Researcher: The target is a thiol-disulfide isomerase/thioredoxin from Bacillales: MKEMMELTSLDMVERFVSEHELSFLYVSQTNCSVCHALLPKIKMLLEEYPKIQLGHIDIHNVESIAEKYMIFTAPIMLLIIEQKEYVRADRFVRFNELKHKLDQIYELYTQSM

The starting minibinder has 87 residues: SAFEIHKRLIEEAEEILKKTKDEETRFGVLIVLLLARRMLKLGPDPERAMDMILEYLDSGVVPDPEVKKKLEDATKKAYEKIKKVQN

Predicted structure:
């Protein structure tokens, strides 16, 4: 399974995003059954992208992140590259569409090296 | 300088993104922006990066024809300026 780092403060989130070229943030909340159901599927999908680093955030532990990333619902999935958001998905995510976007970005990123 | 030319291309793509509401078109603009930002960071292979941008635009990644044309024009203009500076 994809390794996942628990991010428990805004400072940790900011460091995570700054220290990794490709950061995927999975933002959940307590008592969110959809969040728990989708996370294993996201981890499985992200196995295909070794350079994407996965961070998990419980919004109750990092309330300031909601304002920073305009988060109004859970779960929210964000792909951040060099402090800029490129992909955003929510509970209505279609995995084929998410995979398509990740494939395009990942191929472009690895080829531009 | 090539740095300033790349920075202006990034700024143009950012402005287009702010005015674009269609989600598919927004993603296409974000792809162009990613390429432009990589050009700025990686330095002096502007021809490869510009070719990639134009190829993505030709592939239909930006479905809105007005947005596509703005990005094509900005990319070609930046590319021609960079070639002159490097020659």

Where do they meet?

Modeller: Mostly along the binder's second helix. Its F27, L30, L34 and L35 cover a patch formed by the target's strand residues I81 and Y86 and helical residues K101, I105 and L108. Binder R37, R38 and K41 add polar contacts around target E82, Y86 and Y109. Every structure and effect on binding here is computed, not measured.

Researcher: What does E14W/R48N do to the starting binder?

Modeller: It ranks lower. E14 in helix 1 and R48 in helix 3 only graze target K84 and Q111, respectively. The variant has no reliable pose, so the cause is unclear, and the start remains the incumbent, our best design so far.

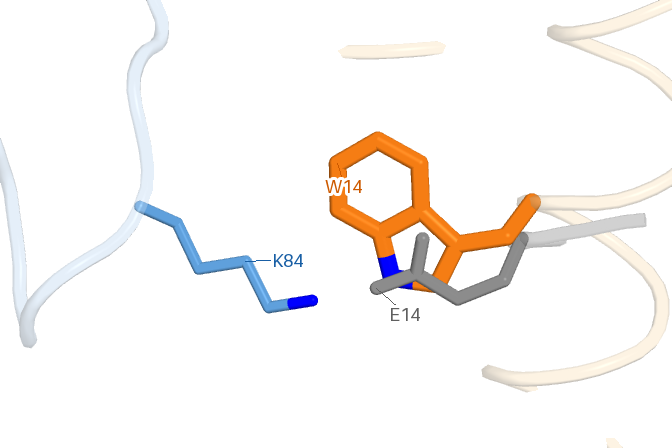
E14W beside target K84, with the old side chain gray, the new one orange and target residues blue. Dashes in these pictures mark polar contacts in a single prediction; the description keeps to bonds found in a majority of the models.

Researcher: And L30F/L34N, in helix 2?

Modeller: The pair is predicted to destabilize the complex greatly. Both leucines rest against target Y86, and L34 also meets target I81 and L108. The variant cannot be placed confidently. Polar asparagine probably suits that greasy patch poorly, though the bulkier phenylalanine may contribute.

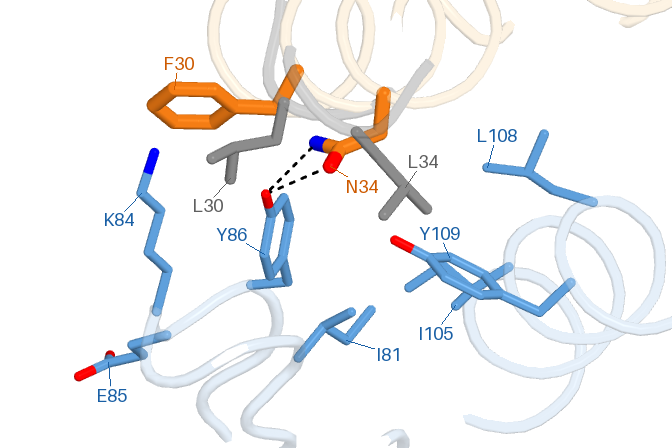
L30F/L34N with target residues including I81, Y86 and L108.

Researcher: How does F27D/R37W fare?

Modeller: Far lower in rank, with no dependable pose. F27 lies against target K101 and I105, while R37 hydrogen-bonds to target Y86 and the E82 backbone. Aspartate gives up the ring's nonpolar surface, and tryptophan cannot reproduce arginine's array of donors. Either could matter.

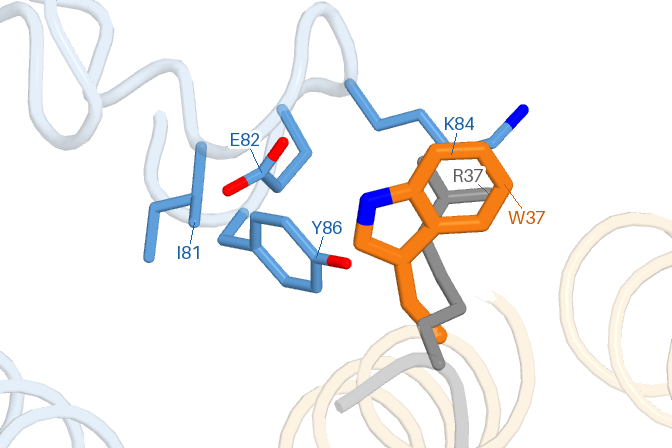
R37W among target I81, E82, K84 and Y86.

Researcher: What about I31L?

Modeller: It ranks far higher and becomes the incumbent. In helix 2, isoleucine only brushes target I105 and L108, whereas leucine nestles against both and target Q104. Moving the branch one carbon outward apparently lets the same nonpolar volume fit the target helix better.

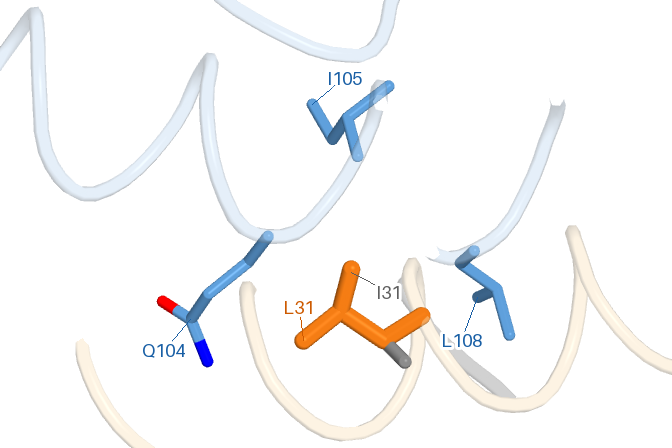
I31L facing target Q104, I105 and L108.

Researcher: With L31 in place, what does L30Y do?

Modeller: The ranking hardly moves, so the incumbent stays. Tyrosine only skims target Y86, where leucine sat snugly. Binder R37 gains a salt bridge to target E82, while binder L31 loses target L108, so gains and losses may cancel.

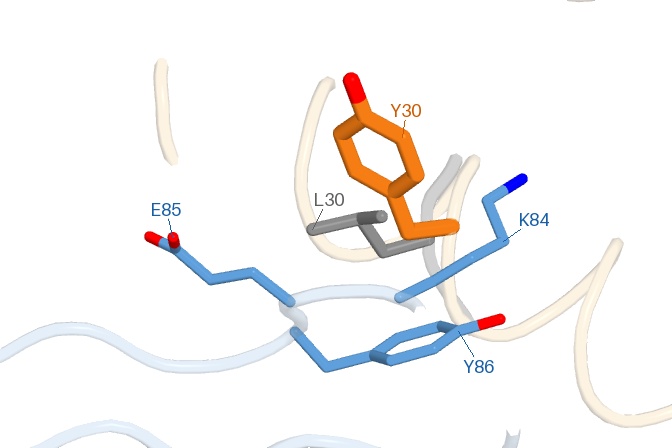
L30Y near target K84, E85 and Y86.

Researcher: And L30R/L31F?

Modeller: That step ranks lower. R30 keeps contact with target Y86 and pairs with target E85, but approaches the positive target R88. F31 meets the same residues as leucine. Charge repulsion or an awkward fit for the ring could be responsible; the pair doesn't separate them.

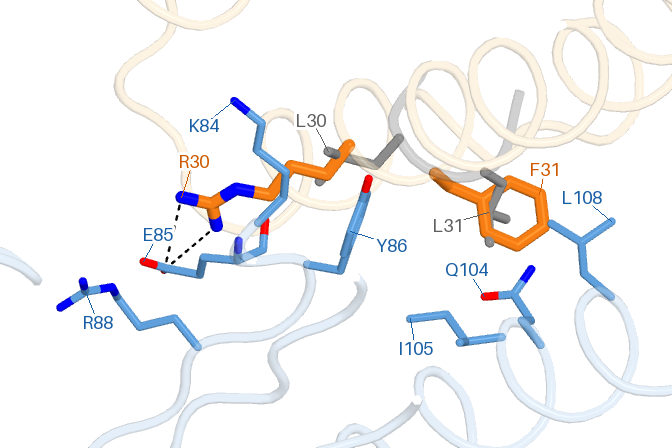
L30R/L31F with target residues including E85, Y86, R88 and I105.

Researcher: What happens with E14W/L35M?

Modeller: It ranks about level and isn't kept. Position 14 has no lasting target contact before or after. In helix 2, flexible M35 retains target L108 and reaches target M113, but binder L30, L31 and L33 each lose some packing, perhaps offsetting that.

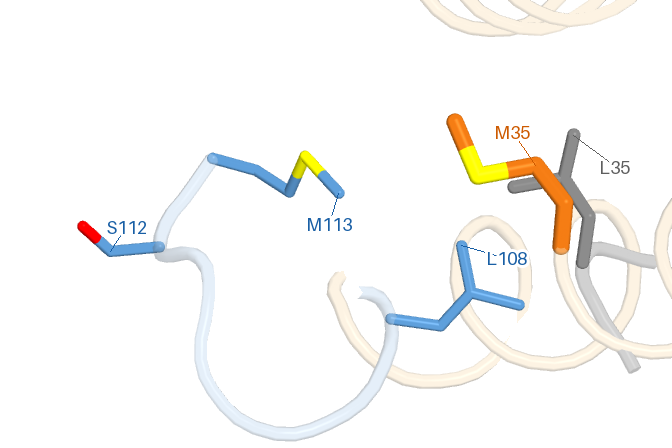
L35M beside target L108, S112 and M113.

Researcher: How about L42A, at the end of helix 2?

Modeller: There is no appreciable shift in rank, and L42 stays. Alanine still contacts target M113, as leucine does, and binder R38 joins it there. A large side chain seems unnecessary at this position.

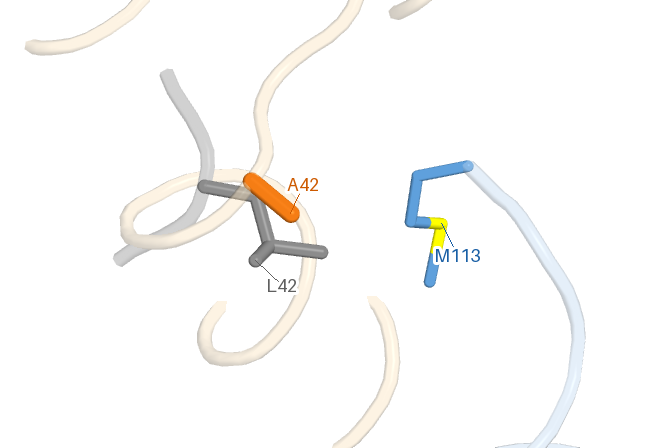
L42A next to target M113.

Researcher: And L34I?

Modeller: Essentially a tie, so the incumbent holds. Isoleucine keeps leucine's contacts with target I81, Y86, I105 and L108 and adds Y109, though binder R38 loses its hydrogen bond to that tyrosine. The patch appears to accept either branched hydrocarbon.

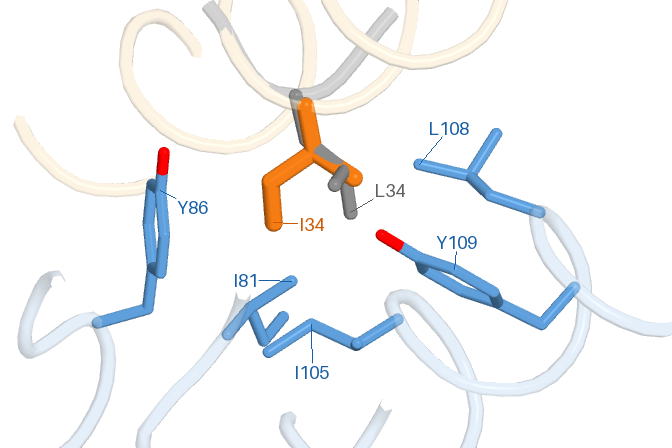
L34I among target I81, Y86, I105, L108 and Y109.

Researcher: What does P44V/M52K do?

Modeller: It is predicted to stabilize the complex, and both changes carry forward. Neither original residue holds a target contact. Now V44, in a loop, and K52, in helix 3, gather around target M113, along with binder L35. Valine and lysine's hydrocarbon stem could both suit methionine, but neither can be credited alone.

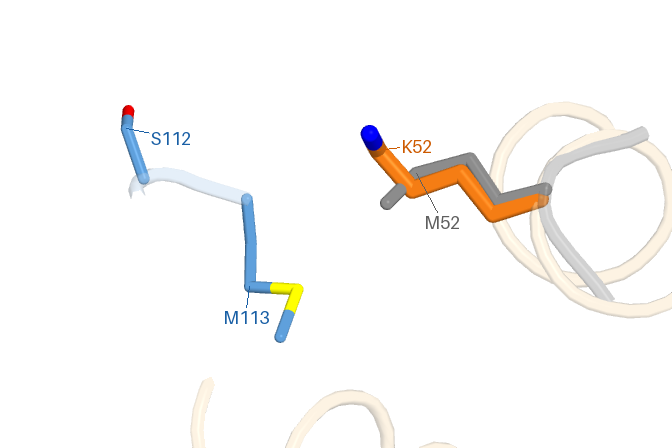
M52K near target S112 and M113.

Researcher: From there, L17I/K52A?

Modeller: This ranks lower. Position 17, in helix 1, has no stable target contact either way. Shortening K52 removes its contact with target M113, and binder L35, L42 and V44 lose that methionine too. The dissolved cluster may explain the drop, though L17I could affect the binder's own packing.

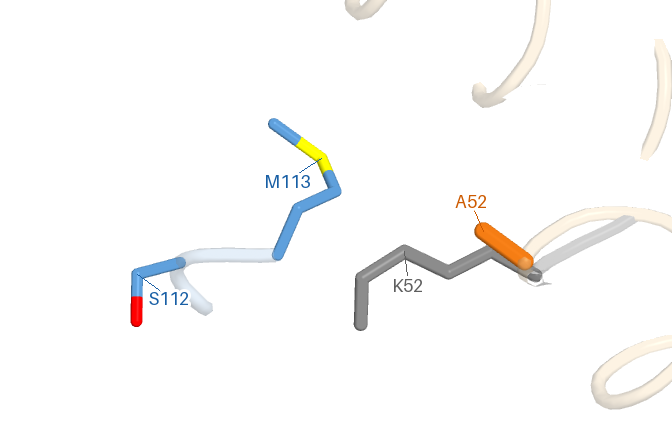
K52A near target S112 and M113.

Researcher: What about Y79K, in helix 4?

Modeller: It ranks far higher and joins the incumbent. Neither tyrosine nor lysine steadily touches the target. Binder E23 even loses a salt bridge to target K101, and binder K52 leaves target M113. The contacts don't explain this gain; an effect on the binder's fold or charge is only a guess.

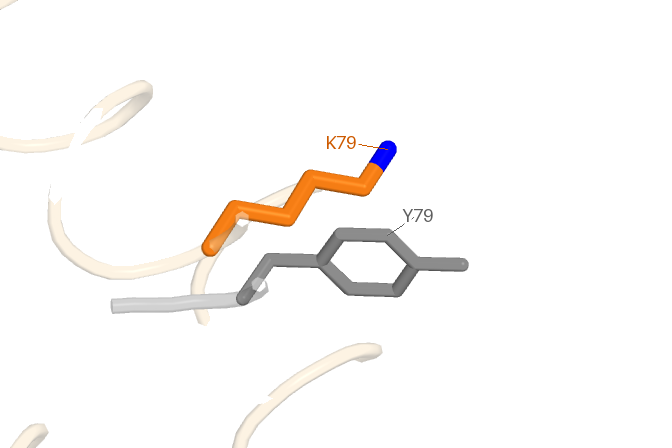
Y79K, with no target residue close enough to draw.

Researcher: How does F27V/K41I compare with that?

Modeller: A large destabilization is predicted. F27 spans target K101, Q104 and I105, while valine keeps only K101. Further along helix 2, isoleucine cannot replace K41's salt bridge to target E82. Both losses plausibly count.

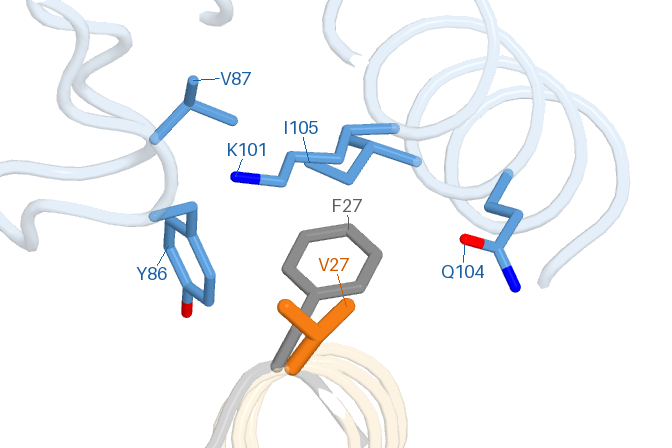
F27V with target residues including K101, Q104 and I105.

Researcher: And E14Y?

Modeller: It ranks lower. Tyrosine lies against target K84, which glutamate scarcely reaches, and binder R37 gains a hydrogen bond to the target's E82 backbone. These contacts don't account for the decline, and they show that added contact need not improve a prediction.

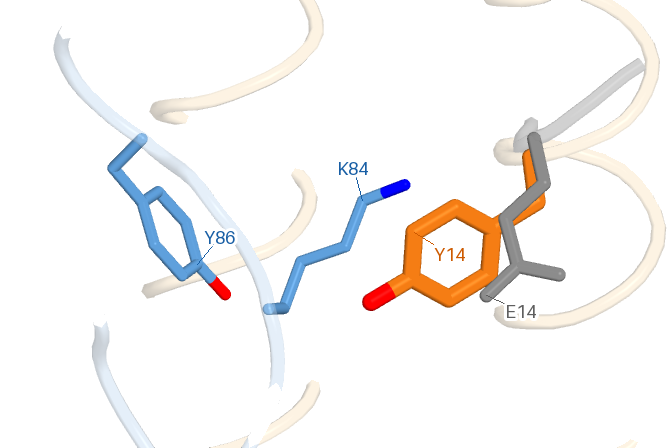
E14Y beside target K84 and Y86.

Researcher: What comes of R37M/L42W?

Modeller: The design ranks far lower. R37 leans on target K84, despite their like charges, and hydrogen-bonds to target Y86. Methionine loses that bond and only grazes target E82 and Y86. W42 keeps leucine's contact with target M113. Binder R38 also loses its salt bridge to target E82, suggesting a disrupted polar network, though neither change is isolated.

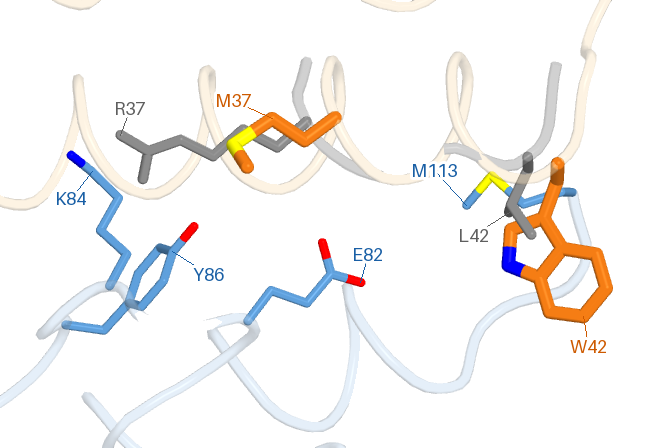
R37M/L42W with target E82, K84, Y86 and M113.

Researcher: And F27V alone?

Modeller: It is predicted to destabilize the complex. Valine loses target I105 and hardly reaches target K101 and Q104, so it seems too short to replace the ring. The drop is smaller than with F27V/K41I, which suggests K41 contributes too.

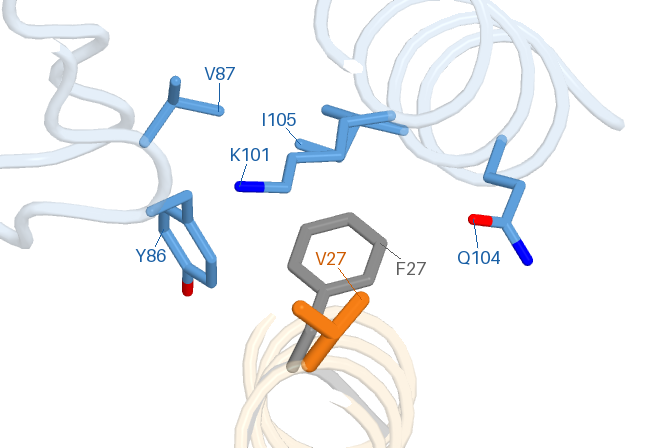
F27V alone, with target residues including K101, Q104 and I105.

Researcher: What does R38S do?

Modeller: It ranks far below the incumbent. From helix 2, arginine forms a salt bridge with target E82 and both lies against and hydrogen-bonds to target Y109. Serine contacts only target M113, which binder L35 loses. Arginine's reach and charge probably let it tie the two target segments together.

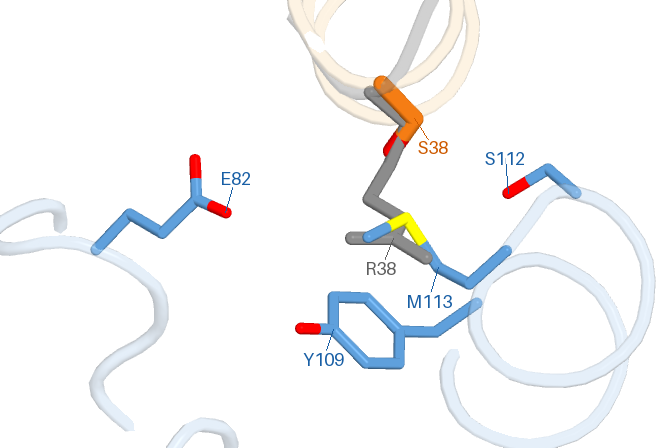
R38S among target E82, Y109, S112 and M113.

Researcher: How about A13V, in helix 1?

Modeller: The rank is much the same, so A13 stays. Neither side chain has a persistent target contact. Binder R37 and R38 gain hydrogen bonds to the target backbone, with no evident benefit.

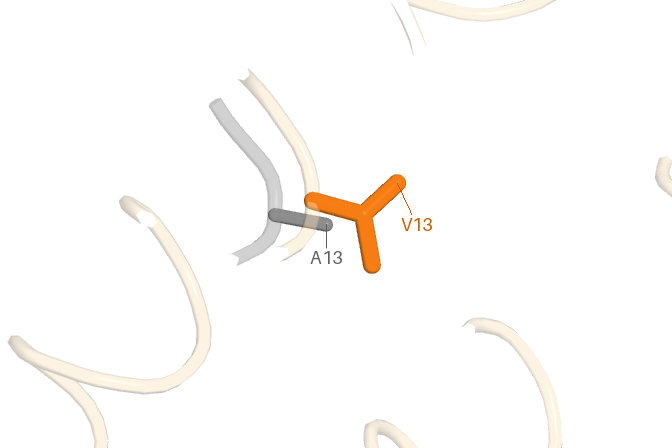
A13V, with no target residue near enough to show.

Researcher: And L34K?

Modeller: It is predicted to destabilize the complex severely. Leucine sits among target I81, Y86, I105 and L108; with lysine, no trustworthy pose emerges. Burying a charge there is probably costly, consistent with isoleucine being tolerated and the asparagine-containing pair faring badly.

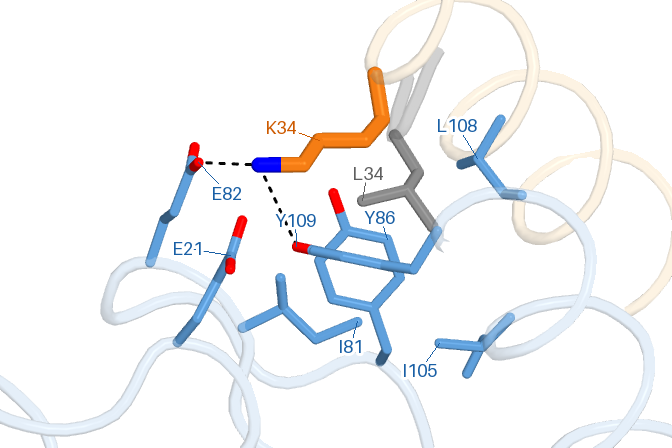
L34K with target residues including I81, Y86, I105 and L108.

Researcher: Which design ranks highest overall?

Modeller: The one carrying I31L/P44V/M52K/Y79K, which ranks far above the start and has a confidently predicted interface: SAFEIHKRLIEEAEEILKKTKDEETRFGVLLVLLLARRMLKLGVDPERAMDKILEYLDSGVVPDPEVKKKLEDATKKAKEKIKKVQN

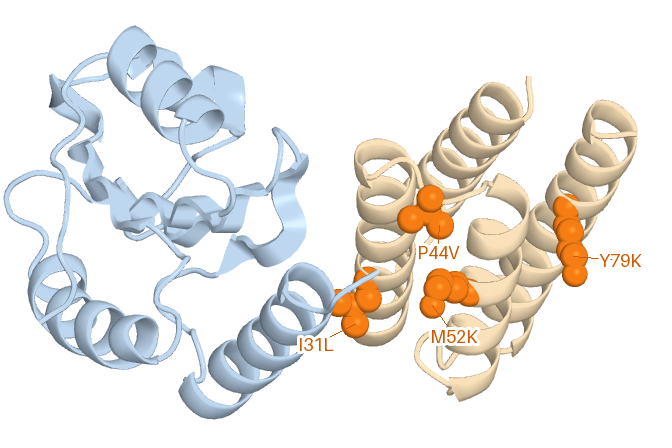
The final complex, with the target pale blue, the binder pale orange and side chains that differ from the start as orange spheres.

Researcher: So what does this target want from a binder?

Modeller: The predictions favor a helix with a nonpolar face bordered by long, positive side chains. On the binder, that means phenylalanine at 27 and leucine at 31 against the target helix around Q104 and I105, and leucine or isoleucine at 34 between target Y86 and L108. Binder L30 and L35 flank these, while position 42 tolerates alanine.

At the polar edge, they favor binder R38 reaching target E82 and Y109. Paired changes also support binder R37 against target Y86 and binder K41 against target E82. Beyond that helix, they favor binder V44 with K52, and K79, although none holds a steady target contact in the final model.

They argue against a polar or charged residue at binder position 34, a short side chain at 27 or 38, and trading the positive edge for hydrophobic residues.